User: The target is adenosine kinase from Glomeraceae: MLTETSNDYILLGIGNSLIDLFVYNNEEVEKLIKKYGLLPKPIDKDFNKINGFLNEVSKYPDTLKVPGGTAQNSLRGAQRLLPPNSTVIIGCIGKDEMGKILRRVLNNDGVRTEYTEIDDYPTGVSSFSKLSNNNYFVRNNKGAATQYNLEDLKSPSKWKFVENAKYIYVCGFILKENFHIVKEIYKHALENNKIYATNLGSVKLVTKYKYRMDEISPYWDIIFGNESEALAFAEMSNWNTTDIFEVTKKLAQLPKHSSNFVRMALITRDARSTIYADQNGTIKEYPIIPIAENDLIDATGAGDSFVGGFLSQFIQGKSIDECIMAGHKLANYIIRQVGTQYDSYDSFEHNEVNY
The starting design is an 87-residue minibinder: MEELTEEEKKLIDRLYEEAKEYVEELFDLKNFRPLGIIAFKEQAEELDDGLVVNVYLEDEEDPDFVVEVKAWKKDGEYKLKITNIEF

Computed backbone of the complex, before any changes:
Amino acid sequence: MLTETSNDYILLGIGNSLIDLFVYNNEEVEKLIKKYGLLPKPIDKDFNKINGFLNEVSKYPDTLKVPGGTAQNSLRGAQRLLPPNSTVIIGCIGKDEMGKILRRVLNNDGVRTEYTEIDDYPTGVSSFSKLSNNNYFVRNNKGAATQYNLEDLKSPSKWKFVENAKYIYVCGFILKENFHIVKEIYKHALENNKIYATNLGSVKLVTKYKYRMDEISPYWDIIFGNESEALAFAEMSNWNTTDIFEVTKKLAQLPKHSSNFVRMALITRDARSTIYADQNGTIKEYPIIPIAENDLIDATGAGDSFVGGFLSQFIQGKSIDECIMAGHKLANYIIRQVGTQYDSYDSFEHNEVNY
Amino acid sequence: MEELTEEEKKLIDRLYEEAKEYVEELFDLKNFRPLGIIAFKEQAEELDDGLVVNVYLEDEEDPDFVVEVKAWKKDGEYKLKITNIEF
């Protein structure tokens, strides 16, 4: 049957579509900080100053521009290990050069982009600038990334990708600004017996939006997080434990509406092992792939790449051991780069785990 | 959860103050307050025995600005690292 071998766009990602800028020209950055009167803290209420700064640093010849956002990073990783045309991202971008770069880079990585272009908002940007004292100066404007419109998502041109997907990965951060989108997605996934996967986002998200997580946790089929996020979830739940094995098990065993899938929780722990637990009470520990200290360049994106590797094998019916190994291999590859950067995509070679 | 010793409680307070001072100096601000502190005993074989202390600081004037600092024992000394900045 054509749908089984050509069931395109089986994995849908939803999250904040951001571009990450890595800025190396510290002398010019320090001049811009003075020029725009920017404060040391990353958040400034004067958007004209922030946008002016972001616009100027984006034009430096050596500024590295890469896709960001958890869902985008995870799907780029997953697509490298999936058949062609397996992944689609839904997101919001501006009508600008950064939006064009996002579309081009994701498409070159083999991920279909179903972006909505938002009027009067720039594409979301995260900027990481190195100062002469080796500290970072960070600025962020989420811009269009958080401007989801439910009517647009439910339009036939977008919603057909939601209806077609069998696996839906929803970035935890969307809970903050776009809970209305999340509610439509988990309702759809439950009603149509789809796998709903998510991540815990951050300690801030868990701490400040626990009440929203409590509303949607019965719909979670696969939960990804790191140790800090899981421990924060346990604290906010009053579980009175910091035993990460117990916490991971309790996450997997949260009340669940559907019995069609055995819930899984995957908790990464940086340079330590990954913890797997499932709803049936299984707990396993998986050592990471070692990396020499001198080879570790940037841990940014490690968690996202783990998710991508895991989902790529899970979708193909592989064992949990194989899923976690693929996640560890992609994470090990990514931490050797600045930002989340993959080799050039080649659709004929992506079926092999070469990292 | 096992109870922390009096020595461990004092260590947590010290590491919190060190983390707070580090972040306040780095951002030239005085108004960070604890969003949370989570401490547990190190369980990984590849790291020194001791406490792991995760300190989550929010800016009082802009609570969306949150800095995560991790403290852990390495080579007989406690290390501090900013592990996340959110805004």
């Amino acid at each position: 049957m054509l749908t089984e071998t050509s069931n395109d766009y089986i994995l849908l990602g939803i999250g904040n579509s951001l571009i990450d800028l890595f800025v190396y020209n510290n002398e010019e950055v320090e001049k811009l900080i003075k020029k725009y009167g920017l404060l040391p803290k990353p958040i400034d209420k004067d958007f004209n100053k922030i946008n002016g700064f972001l616009n100027e640093v984006s034009k430096y010849p050596d500024t590295l521009k890469v896709p960001g956002g958890t869902a985008q990073n995870s799907l780029r990783g997953a697509q490298r290990l999936l058949p062609p045309n397996s992944t689609v991202i839904i997101g919001c971008i501006g009508k600008d050069e950064m939006g064009k770069i996002l579309r081009r880079v994701l498409n070159n990585d083999g991920v279909r982009t179903e972006y909505t272009e938002i009027d009067d908002y720039p594409t979301g940007v995260s900027s990481f600038s190195k100062l002469s004292n080796n500290n970072y100066f960070v600025r962020n404007n989420k811009g269009a990334a958080t401007q989801y419109n439910l009517e647009d998502l439910k339009s036939p041109s977008k919603w057909k990708f939601v209806e077609n997907a069998k696996y839906i990965y929803v970035c935890g951060f969307i809970l903050k600004e776009n809970f209305h989108i999340v509610k439509e997605i988990y309702k759809h996934a439950l009603e149509n017996n789809k796998i709903y996967a998510t991540n815990l986002g951050s300690v801030k998200l868990v701490t400040k939006y626990k009440y929203r997580m409590d509303e949607i946790s019965p719909y979670w089929d696969i939960i990804f997080g790191n140790e800090s996020e899981a421990l924060a979830f346990a604290e906010m739940s009053n579980w009175n434990t910091t035993d990460i094995f117990e916490v991971t098990k309790k996450l997997a065993q949260l009340p669940k509406h559907s019995s069609n899938f055995v819930r899984m929780a995957l908790i990464t722990r940086d340079a330590r092992s990954t913890i797997y637990a499932d709803q049936n009470g299984t707990i396993k520990e998986y050592p990471i792939i070692p990396i020499a200290e001198n080879d570790l360049i940037d841990a940014t994106g490690a968690g996202d790449s783990f998710v991508g590797g895991f989902l790529s094998q899970f979708i193909q019916g592989k064992s949990i051991d194989e899923c976690i190994m693929a996640g560890h291999k992609l994470a090990n590859y990514i931490i050797r780069q600045v930002g989340t950067q993959y080799d050039s995509y080649d659709s004929f070679e992506h079926n092999e785990v070469n990292y | 959860m096992e109870e922390l010793t009096e020595e461990e409680k004092k260590l947590i307070d010290r590491l919190y103050e060190e983390a707070k001072e580090y972040v306040e100096e780095l951002f030239d601000l005085k108004n960070f307050r604890p969003l949370g502190i989570i401490a547990f005993k190190e369980q990984a074989e590849e790291l020194d025995d001791g406490l792991v202390v995760n300190v989550y600081l929010e800016d009082e004037e802009d609570p969306d600005f949150v800095v995560e600092v991790k403290a852990w024992k390495k080579d007989g000394e406690y290390k501090l690292k900013i592990t996340n900045i959110e805004f």
Where do they meet?

Model: The binder's strands lie against target helices bearing V203, K204, S228 and L231, while its loops reach the target's K41, P42, K176 and R272. Every structure and outcome here is a model's prediction, not an experimental finding. Each step is compared with the reference, the best design so far.

User: What does the replacement D62E do in the binder?

Model: It leaves the predicted chance of binding about the same. This loop residue trades contact with the target's I43 for a salt bridge to K45, apparently an even exchange, so D62 stays.

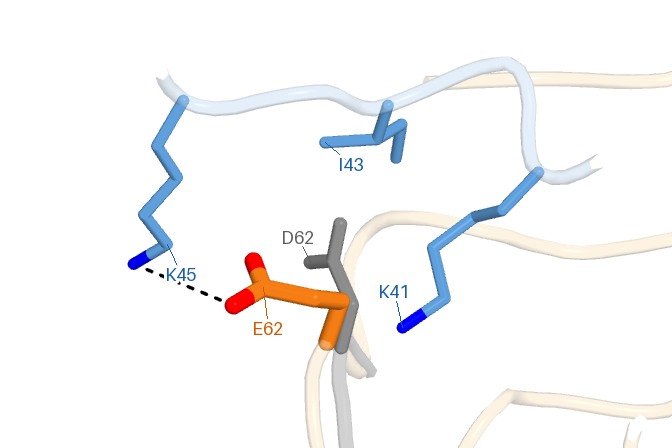
D62E near target K41, I43 and K45, with the old side chain gray, the new one orange and target residues blue. Throughout, dashed lines are the polar contacts of just the one model drawn; the text follows the consensus of the predictions, so the two can differ.

User: And Y56F, in the second strand?

Model: The design is more likely to bind, by the model, and becomes the reference. The ring still rests on the target's V203 and now meets S228 too. Shedding the hydroxyl may let it settle more snugly, though contacts also shift elsewhere.

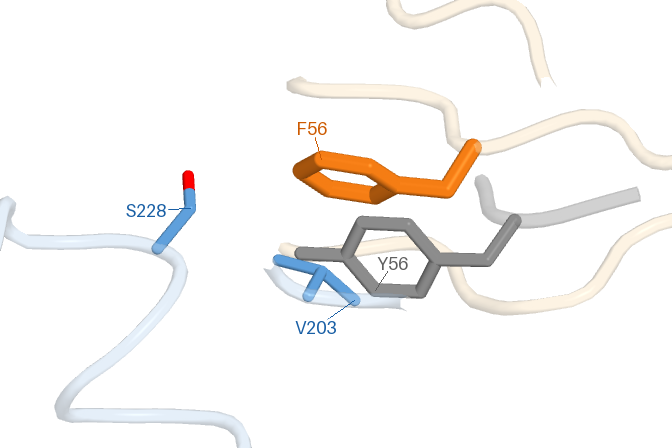
Y56F beside target V203 and S228.

User: What about F40K, in the first strand?

Model: The model finds binding about as likely, and F40 remains. Phenylalanine lies against the target's E227 and L231. Lysine forms a salt bridge with E227 but leaves L231 and brings its positive charge near the target's R272, so gain and cost may cancel.

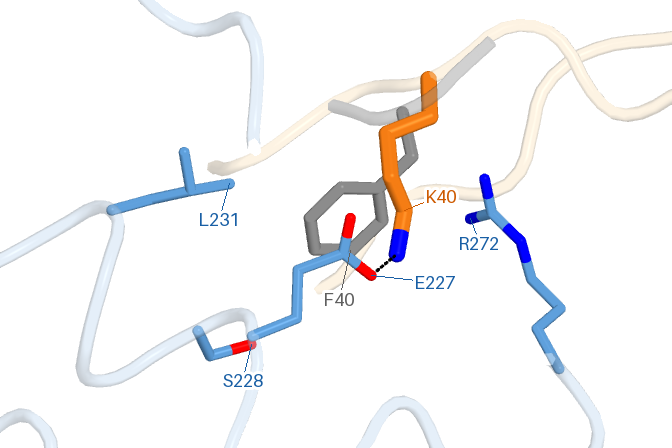
F40K with target E227, S228, L231 and R272.

User: How does G36M fare on that strand?

Model: Binding becomes more likely in the prediction, and M36 is carried forward. Glycine has no lasting contact with the target, whereas methionine reaches V203, A232 and E235. Its flexible, nonpolar side chain probably fills empty space against those helices.

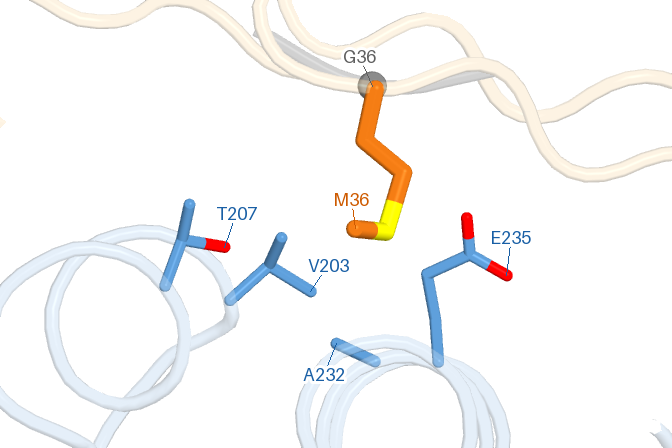
G36M among target V203, T207, A232 and E235.

User: What happens with F56R?

Model: By the model, this design is far less likely to bind, so F56 stays. Arginine still touches the target's V203 but loses S228, and the salt bridge from binder D64 to target K176 disappears. A charged group is probably poorly tolerated where either aromatic ring fits.

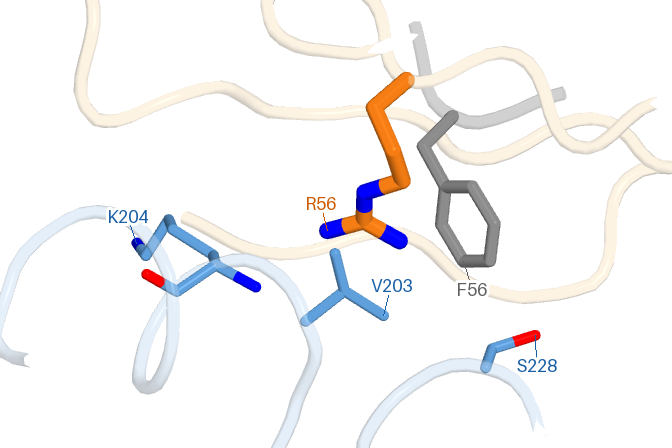
F56R beside target V203, K204 and S228.

User: And F65L, in a loop?

Model: The computed likelihood of binding hardly moves, and F65 is retained. Phenylalanine touches the target's K41 and P42, leucine only P42, which suggests that a smaller nonpolar group is enough here.

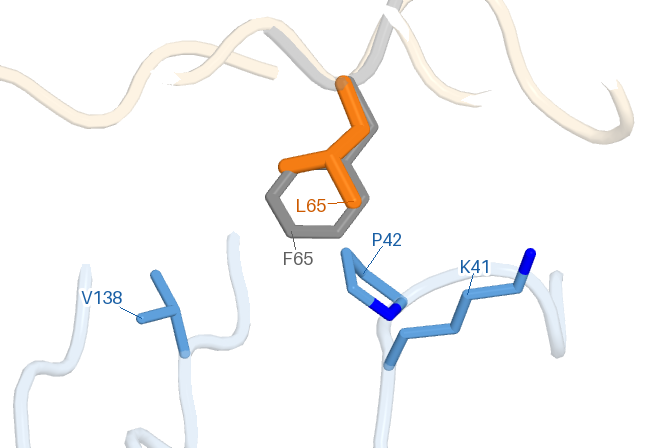
F65L near target K41, P42 and V138.

User: What does L26K do in the first helix?

Model: It makes the design more likely to bind, by the model, giving a new reference. Leucine leans on the target's Y136, whereas lysine forms a backbone-to-backbone hydrogen bond with it. Binder E25 also gains a hydrogen bond, involving backbone, to target N135, and binder F87 reaches target S126. The benefit may come from how the main chain sits, since the new charge shows no partner.

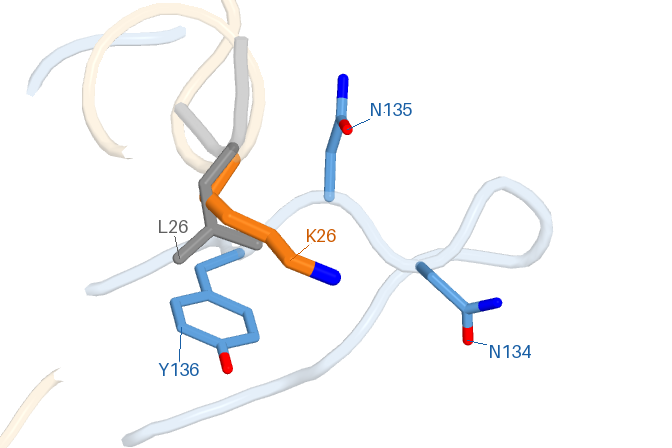
L26K alongside target N134, N135 and Y136.

User: How does F40K behave on this reference?

Model: Predicted binding is about as likely as without it, so F40 stays. Lysine again exchanges the target's L231 for a salt bridge with E227, and now hydrogen-bonds to S228. Losses elsewhere may offset this: binder N54 loses its hydrogen bond to S228, and binder K70 and E86 lose their salt bridges to target D270 and K204.

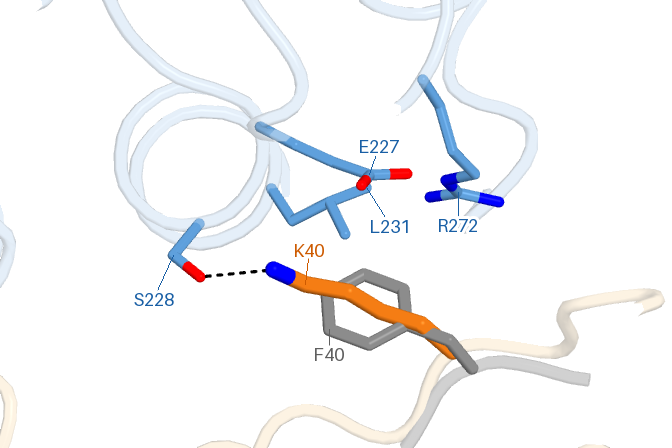
F40K among target E227, S228, L231 and R272.

User: What about the loop replacement E61D?

Model: The model rates it less likely to bind, and E61 is kept. Both acids form a salt bridge with the target's K41, so the contacts do not explain the difference.

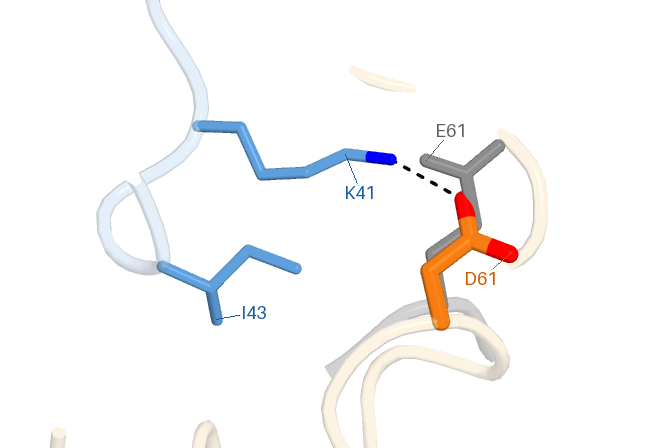
E61D near target K41 and I43.

User: And E86T, in the fourth strand?

Model: Binding is predicted to be far less likely, so E86 remains. Glutamate hydrogen-bonds to the target's S202, lies along K204 and pairs with its charge. Threonine manages just a hydrogen bond to K204, and the binder's neighbouring F87 loses its backbone hydrogen bond to target N140. Both reach and negative charge probably matter.

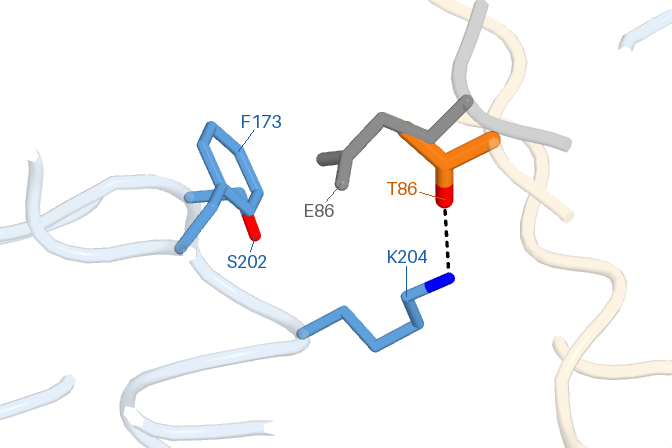
E86T with target F173, S202 and K204.

User: What comes of M36A?

Model: This step yields a design less likely to bind, by the model, and M36 stays. Alanine only grazes the target's V203 and no longer reaches A232 or E235. As with glycine, there seems to be too little side chain to fill the space.

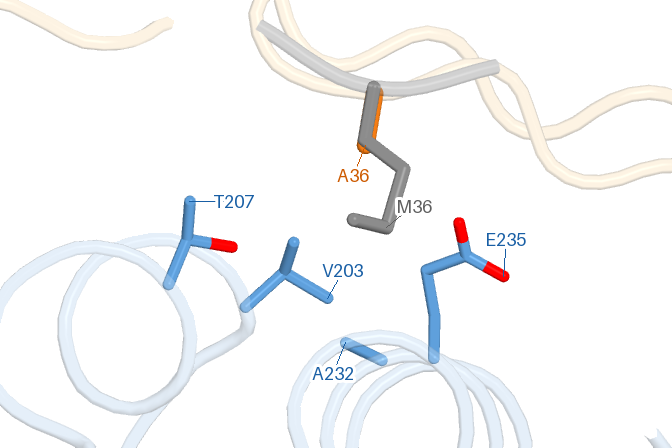
M36A among target V203, T207, A232 and E235.

User: How about D64T, in a loop?

Model: The modelled chance of binding falls, so D64 is retained. Threonine preserves the backbone hydrogen bond to the target's K204 but cannot form aspartate's salt bridge with K176, a likely reason for the drop.

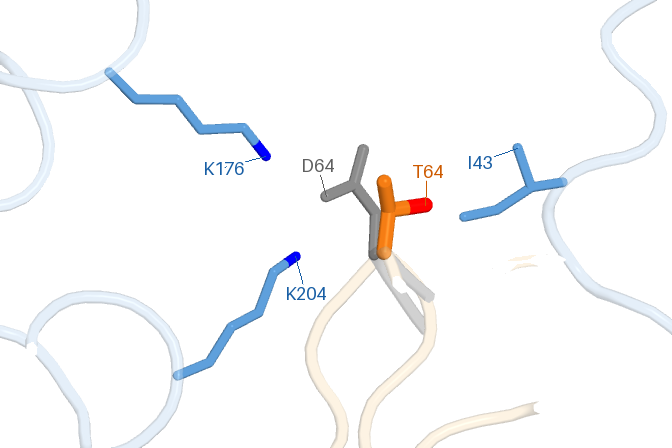
D64T near target I43, K176 and K204.

User: And E77K, in the fourth strand?

Model: The design is about equally likely to bind, by the model, and E77 stays. Neither side chain keeps in contact with the target, which presumably explains why reversing the charge matters so little.

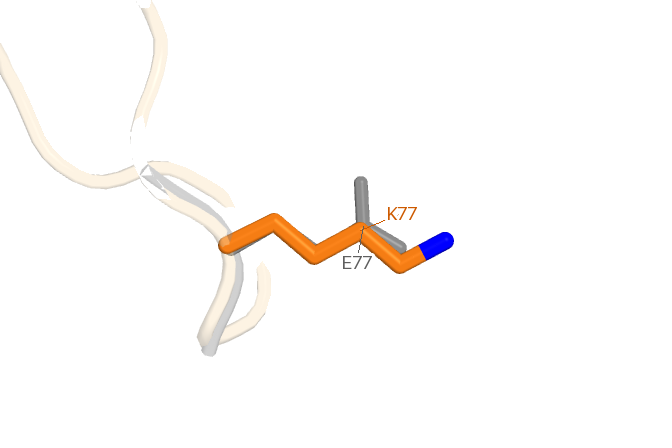
E77K, with no target residue near enough to draw.

User: Which design ranks highest overall?

Model: The one carrying Y56F, G36M and L26K: MEELTEEEKKLIDRLYEEAKEYVEEKFDLKNFRPLMIIAFKEQAEELDDGLVVNVFLEDEEDPDFVVEVKAWKKDGEYKLKITNIEF
By the model, it is far more likely to bind than the start, and its interface is predicted with confidence.

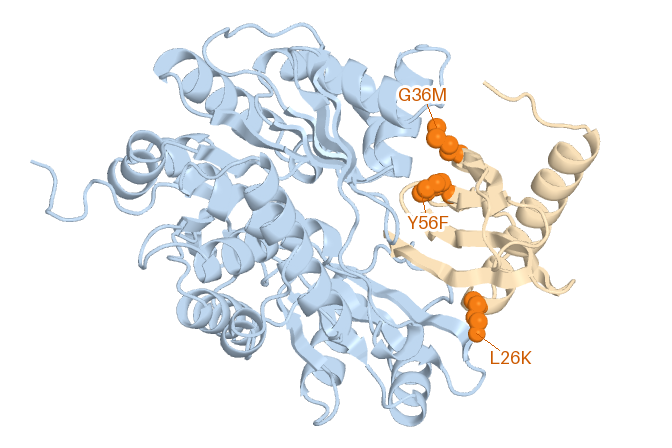
The whole final complex, with the target pale blue, the binder pale orange and side chains that differ from the start as orange spheres.

User: What does this target want from a binder?

Model: The predictions favor nonpolar side chains around the target's V203: phenylalanine at binder position 56, and something with methionine's reach at 36. Around that patch they favor acids facing the target's lysines, above all binder E86 at K204, along with D64 at K176 and E61 at K41. At binder position 26 they prefer lysine to leucine, with the backbone bonded to the target's Y136.

Binder positions 40, 62, 65 and 77 tolerate the replacements tried. The predictions weigh most heavily against arginine at 56 and threonine at 86, and also against a tiny residue at 36, a shorter acid at 61 and uncharged threonine at 64.